The target is a bacterial cyclophilin TM1367-like domain-containing protein.

Target sequence: MPTPIRIVIKNLTLRAELNDSETAQAIASALPIESKANWWGDEIYFSTSVACDPAADARAEFEVGELGYWPPANAFCIFYGPTPISNGGKPKMANRGNPIGWVSDDTEKLHKLNKAATVRVELDQPEEEVSDGDC

Starting minibinder: QYSEELLAFAYFVLQNILDKSKDGSFTYDEAFEAFKKYYERYGKEFGILSEEEIKELFKRILEDNGFELQ

The predicted pose of the binder on its target:
């Protein structure tokens, strides 16, 4: 089942969803995550403690608004435009990474961020839902 | 001639290796051995390379990016 999350970078909060993949669910179980954001073209990435191998559906090309995971650096990746190695404008990783979900909000705001920021990823739960999660 | 994809992969792998250095005193041989292991585990989609070919790639990334090793 999809896992709603929010991604907080400086003053920007983005809603997103992690998919049902093993990689995405391992990330969901490790939330909250706080790390230093890095930029590579129109990609934001940061290291996590989550170690996963490449998935069967791992791929190098992603879509604007898609979330990826890059196993060699345990990296959570947010794609919002081309990277330096892109062909035809689509986001592209250096090699294959695991698709882990999608940003739900408009990604255009990401183009305006100052670099050198902390990123935080956390579950996007209503306050009242916490009692249901205690079961 | 190395593809842009392979050069990007090698750069980020080497950067990750150097970032994990606890005291920043990685020797050339230590960094190379780590790089070779990362290539073997994650880089096979670029083809199976001999140790000598991996060494050439490693040297290329060091030179192109000015990485400093002890």
């Amino acid at each position: 089942m999809p896992t709603p999350i929010r991604i907080v970078i400086k003053n920007l909060t983005l809603r997103a969803e992690l998919n049902d993949s093993e990689t995405a669910q391992a990330i969901a179980s490790a939330l909250p995550i706080e790390s230093k954001a890095n930029w590579w073209g129109d990609e934001i990435y940061f290291s996590t403690s989550v170690a996963c191998d490449p998935a069967a559906d791992a791929r190098a090309e992603f879509e604007v608004g898609e979330l990826g995971y890059w196993p060699p650096a345990n990296a959570f990746c947010i794609f919002y435009g081309p990277t330096p190695i892109s062909n035809g404008g689509k986001p592209k990783m250096a090699n294959r990474g695991n698709p882990i979900g999608w940003v739900s909000d408009d990604t255009e705001k990401l183009h305006k961020l100052n670099k050198a920021a902390t990123v935080r990823v956390e579950l996007d739960q209503p306050e009242e839902e916490v009692s249901d999660g205690d079961c | 001639q190395y593809s842009e994809e392979l050069l990007a992969f090698a750069y980020f792998v080497l950067q990750n290796i150097l970032d994990k250095s606890k005291d920043g005193s990685f020797t050339y041989d230590e960094a190379f051995e780590a790089f070779k292991k990362y290539y073997e585990r994650y880089g096979k989609e670029f083809g199976i390379l001999s140790e000598e070919e991996i060494k050439e790639l490693f040297k290329r990334i060091l030179e192109d990016n000015g990485f400093e090793l002890q």

The structures and outcomes described here are all computed, and nothing said about binding has been measured.

The first step, E4D/A8L/F9P, is computed to be strongly unfavorable, and no reliable binding pose emerges. In the starting binder, A8 rests against target W40 and F9 against target W70 and N95, while E4 only grazes the target. Proline removes the aromatic ring and may disrupt helix 1, and leucine may crowd W40, but the effects cannot be separated.

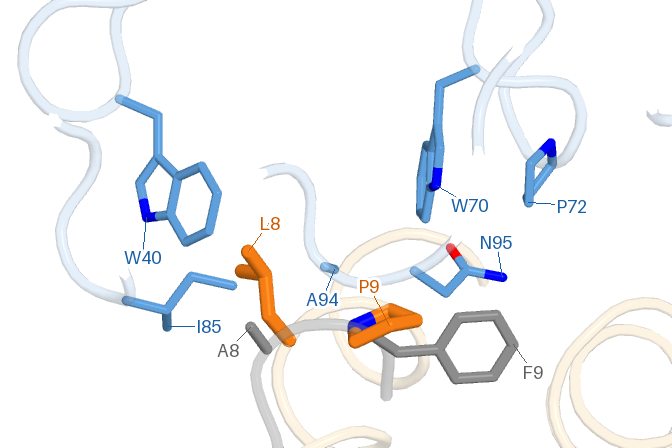
F9P and A8L, laid onto the earlier pose near target W40, W70 and N95, with old side chains gray, new ones orange and target residues blue. Only one of the repeated predictions is pictured each time, with dashes for its possible hydrogen bonds; the discussion ignores those that don't recur across predictions.

With D19Q/R41K, the modelled interface improves. On helix 1, D19 had no stable contact, whereas Q19 brushes target N38 and S47. On helix 2, K41 keeps the salt bridge that arginine made with target D53. These small differences do not clearly explain the gain, but both changes enter the running best.

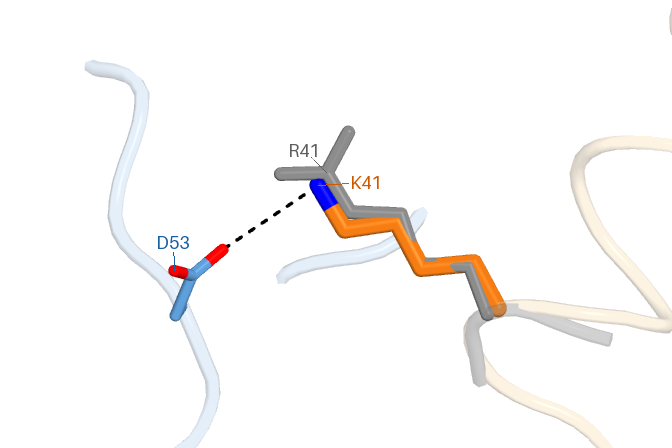
R41K beside target D53.

F12L/N16H is computed to be strongly favorable and is carried forward. Binder L12 lies against the same target aromatics as phenylalanine did: W40, Y45 and W70. H16 keeps the contact with target A73 and adds a hydrogen bond to target S47, and binder Q19 now bonds to target N38. The smaller leucine may let helix 1 settle closer to these polar partners, although neither change is tested alone here.

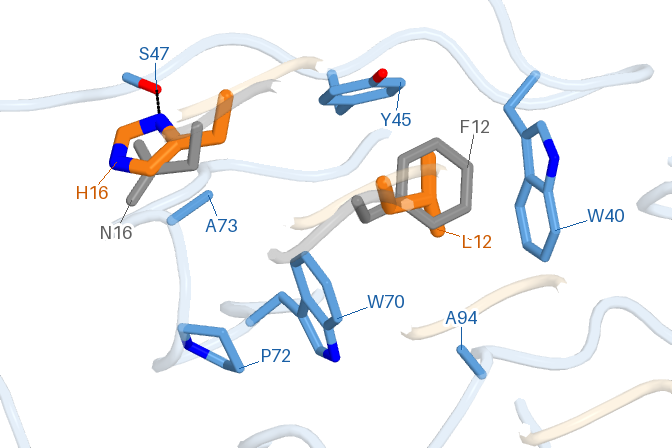
F12L and N16H with target W40, Y45, S47, W70 and A73.

Next comes E45D/F46A on helix 2, and the modelled interface deteriorates. Both original side chains lay against target N95. Binder D45 instead forms a salt bridge with target R96, A46 loses touch, and A8 picks up target A94. The new contacts apparently do not repay the lost packing, and the running best stands.

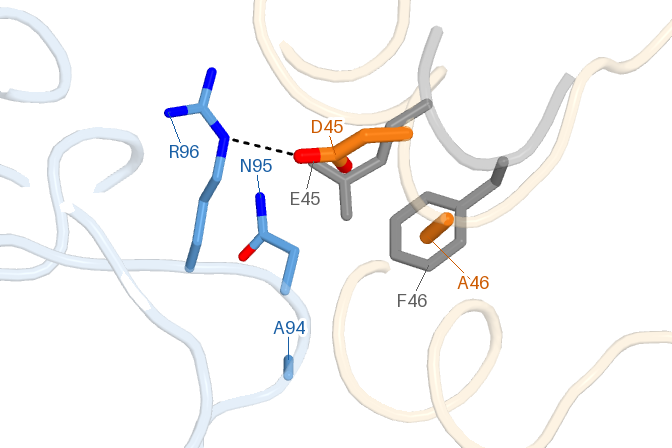
E45D and F46A near target A94, N95 and R96.

Y42V is also computed to be unfavorable. The binder's tyrosine covers target P71 and P72, while valine reaches only P72. Aromatic rings stack well on prolines, so the lost coverage probably matters more than a new contact between binder Y11 and target W40. Tyrosine stays.

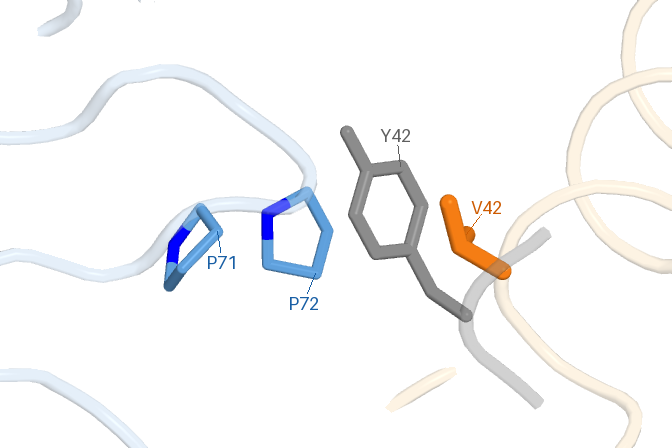
Y42V against target P71 and P72.

Under E5I/A8V/V13Q, the modelled interface deteriorates sharply, leaving no dependable pose, and the changes are dropped. Isoleucine cannot make binder E5's salt bridge with target K92. Valine adds bulk where A8 fits against target W40 and I85, and glutamine puts a polar group where V13 skims target W70 and P72. Any of these could contribute.

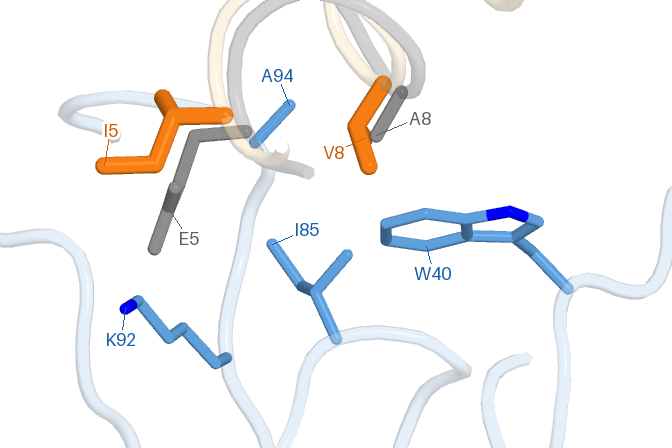
E5I and A8V, laid onto the earlier pose near target W40, I85, K92 and A94.

The step F9Y/V13R is computed to be strongly unfavorable too, again without a trustworthy pose, and is discarded. It adds a hydroxyl to the ring that meets target W70 and N95, and a long, charged side chain near target W70 and P72. This largely nonpolar patch may accommodate one or both poorly.

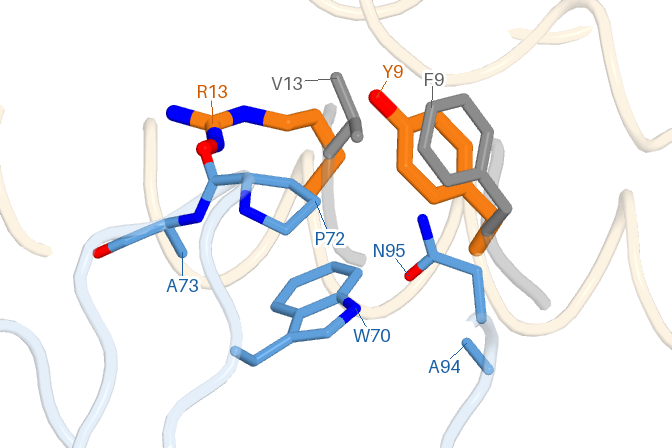
F9Y and V13R near target W70, P72 and N95.

When F46A is made alone, the modelled interface deteriorates. As before, the contact with target N95 disappears and binder A8 gains one with target A94. Removing the ring is thus enough to do harm, and F46 is retained. The earlier loss need not have come from E45D.

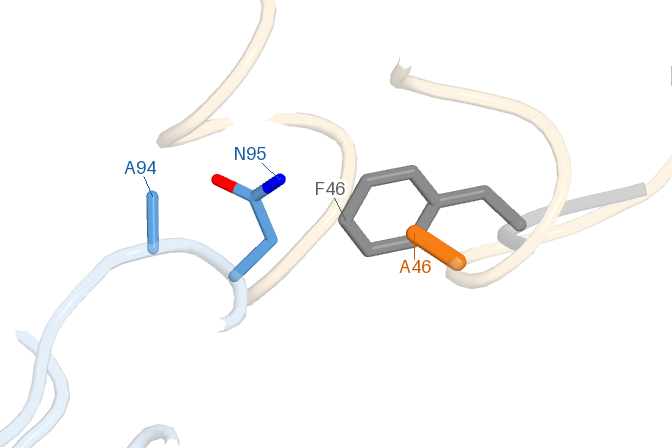
F46A near target A94 and N95.

E45N is computed to be unfavorable. The binder's glutamate lay along target N95, and asparagine trades that packing for a hydrogen bond to the same residue. Glutamate's greater length, or its charge near target R96, may be worth more than the bond, and it remains in place.

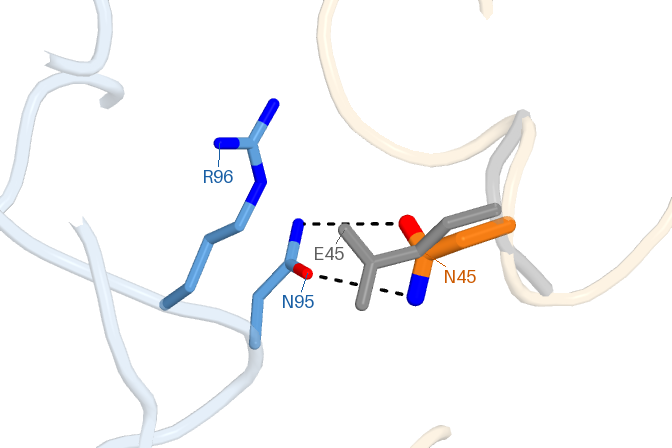
E45N beside target N95 and R96.

With H16N/R60K, the modelled interface deteriorates, so neither is kept. Binder N16 still touches target A73 but lacks histidine's hydrogen bond to target S47. Position 60, on helix 3, has no lasting target contact with either side chain, which makes the loss of histidine the likelier cause.

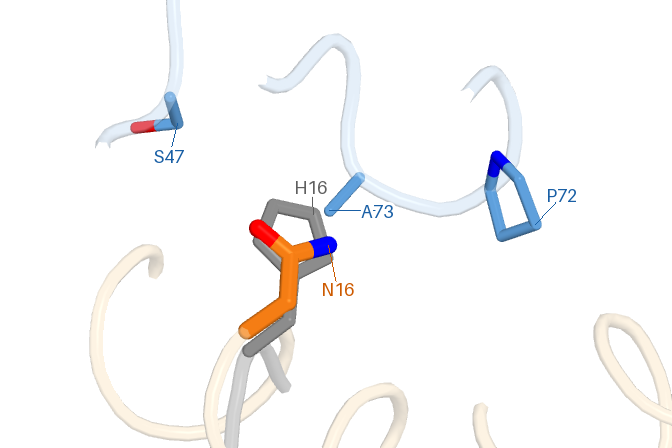
H16N near target S47, P72 and A73.

H16A/F46Y is computed to be strongly unfavorable and is set aside. Binder A16 loses the bond to target S47 and hardly reaches target A73. Y46 still lies against target N95 and adds hydrogen bonds to the backbone of target A94 and N95, but binder E45 loses its packing there. Extra hydrogen bonds do not guarantee a better design, though tyrosine's own effect is unresolved.

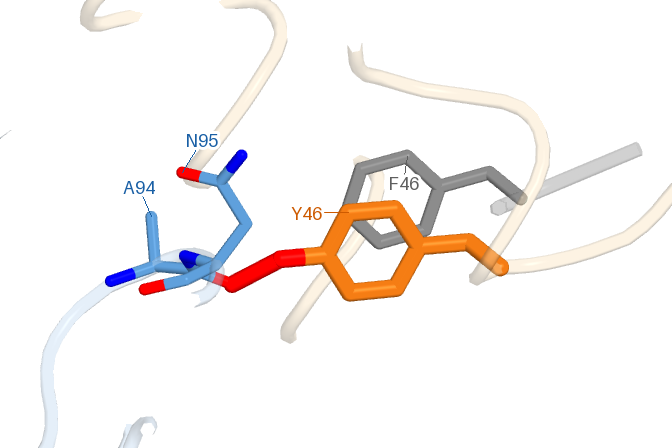
F46Y beside target A94 and N95.

E4D leaves the modelled interface essentially unchanged. Either acid, near the start of helix 1, only grazes target I85, and the running best keeps E4. This suggests that A8L, F9P or both caused the loss in the first step.

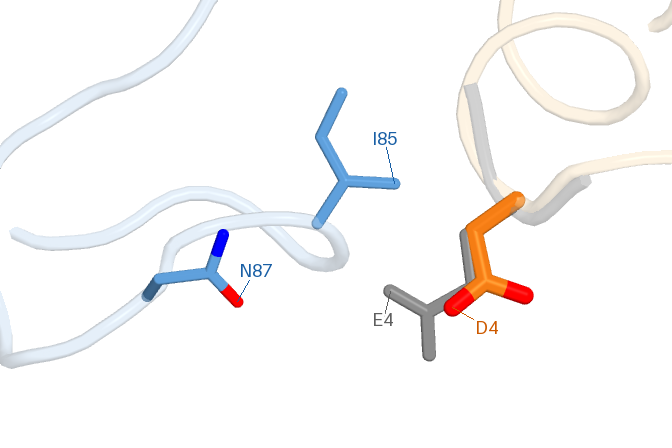
E4D near target I85 and N87.

With Q15R, the modelled interface improves, and this variant becomes the running best. The binder's glutamine hydrogen-bonded to target Y45. Arginine keeps that bond, lies against target N38 and adds a hydrogen bond to the backbone of target W39. Its reach and multiple donors seem to suit this strand, even though binder H16 loses its bond to target S47.

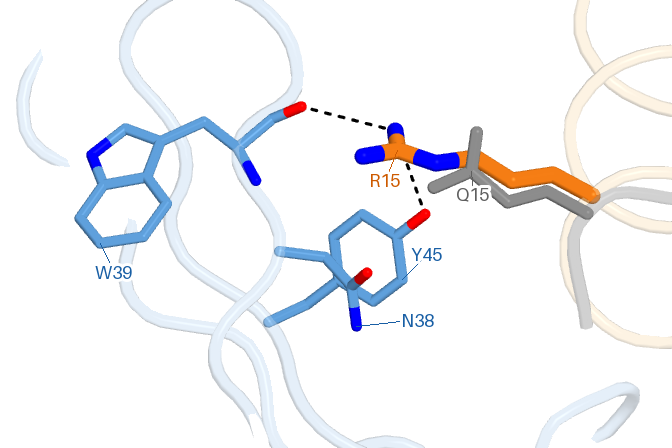
Q15R with target N38, W39 and Y45.

F9N/Q19N is computed to be strongly unfavorable and is not adopted. Binder N9 touches target A94 and hydrogen-bonds to target N95 but no longer covers target W70, and the shorter N19 loses the bond to target N38. Binder A8 and R15 also lose packing, against target I85 and N38 respectively. Helix 2 gains polar contacts through Y38, K41 and E45, but these apparently cannot offset the losses along helix 1.

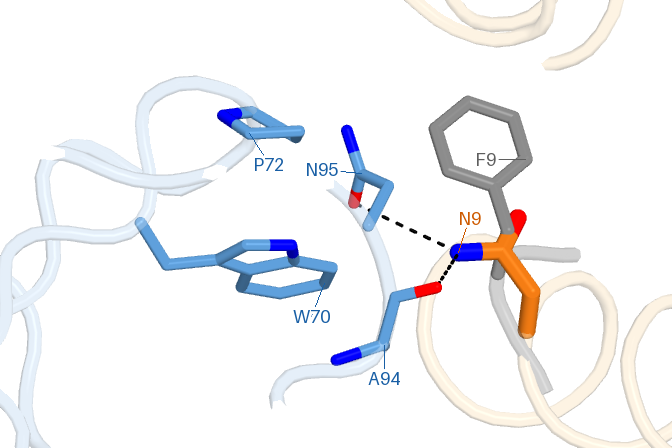
F9N near target W70, A94 and N95.

The step E4P/T27S/I48K is computed to be roughly neutral, and the running best stands. Binder P4 skims target I85 as glutamate did, and loop positions 27 and 48 have no stable target contact before or after. R15 loses its packing on target N38 at little apparent cost. Proline is probably tolerated here because the first turn of a helix needs no backbone hydrogen-bond donor.

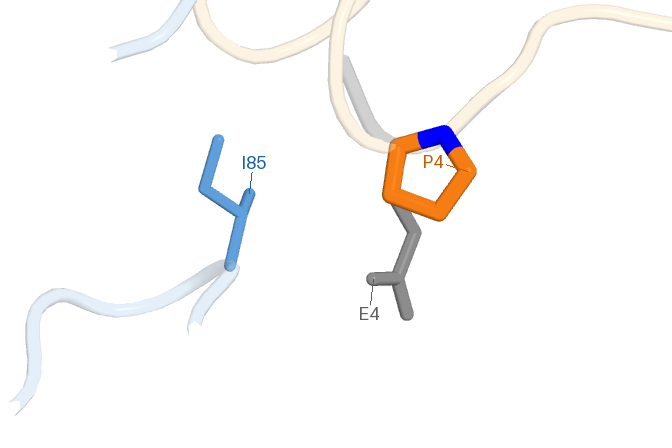
E4P near target I85.

L14T/Y38R/L62V is computed to be favorable, and all three changes are carried forward. On helix 2, Y38 rested on target P72, whereas R38 hydrogen-bonds to that residue's backbone. Binder F9 now reaches P72 as well, H16 regains its bond to target S47, and K41 regains its salt bridge with target D53. Positions 14 and 62 make no lasting target contact but could shift how the helices pack, so R38 cannot take sole credit.

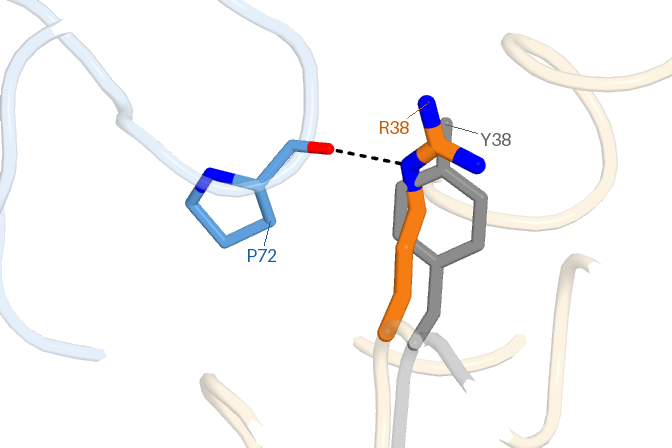
Y38R beside target P72.

After Y11F, the modelled interface is about the same. Either ring only brushes target W40, so the hydroxyl seems to matter little, and the binder keeps Y11.

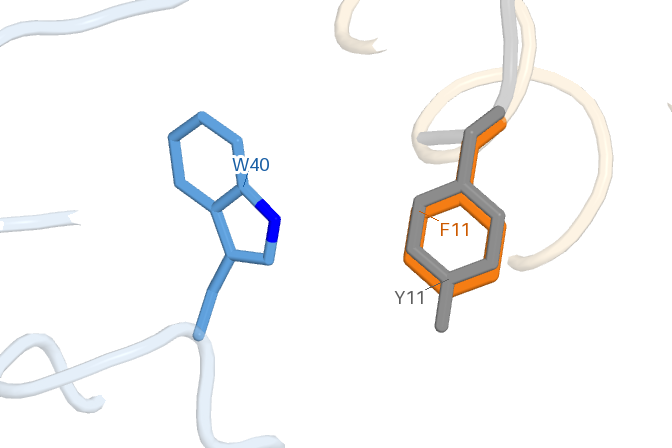
Y11F near target W40.

The best design overall carries F12L/L14T/Q15R/N16H/D19Q/Y38R/R41K/L62V. Its interface is predicted with confidence and is computed to be far more favorable than the starting one.

Final minibinder: QYSEELLAFAYLVTRHILQKSKDGSFTYDEAFEAFKKRYEKYGKEFGILSEEEIKELFKRIVEDNGFELQ

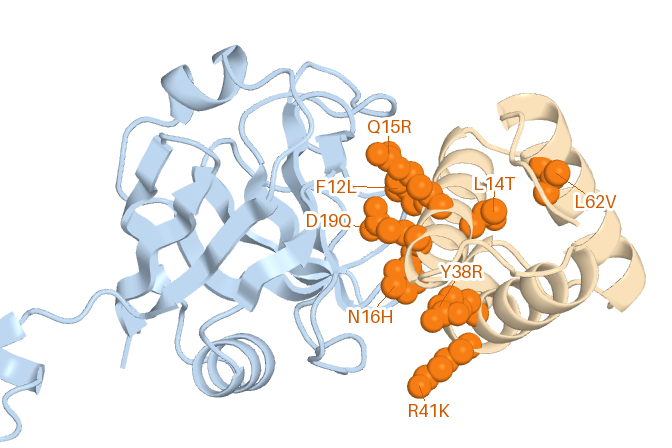
The final complex, with the target pale blue, the binder pale orange and side chains that differ from the start as orange spheres.

The predictions favor a binder whose helix 1 lays nonpolar side chains over the target's aromatic patch of W40, Y45 and W70: a small A8, an aromatic F9, and aliphatic L12 and V13. Around that core they favor polar residues with enough reach. Binder E5 pairs with target K92, R15 bonds to target Y45 and the W39 backbone, H16 to target S47, and Q19 to target N38.

On helix 2, they favor rings at binder positions 42 and 46, with Y42 over target P71 and P72 and F46 against target N95, along with the long E45 at N95. The best model also has hydrogen-bond donor R38 at the backbone of target P72 and positively charged K41 facing target D53. Binder positions 4, 11, 27 and 48 appear tolerant of the changes tried.

The predictions argue against shortening binder residues 42, 45 or 46 and, less directly, 16. They also discourage enlarging A8, replacing F9 or making V13 polar, although those changes were only tried in combinations. Throughout, a new hydrogen bond or salt bridge is no assurance of a predicted gain when it comes at the expense of packing.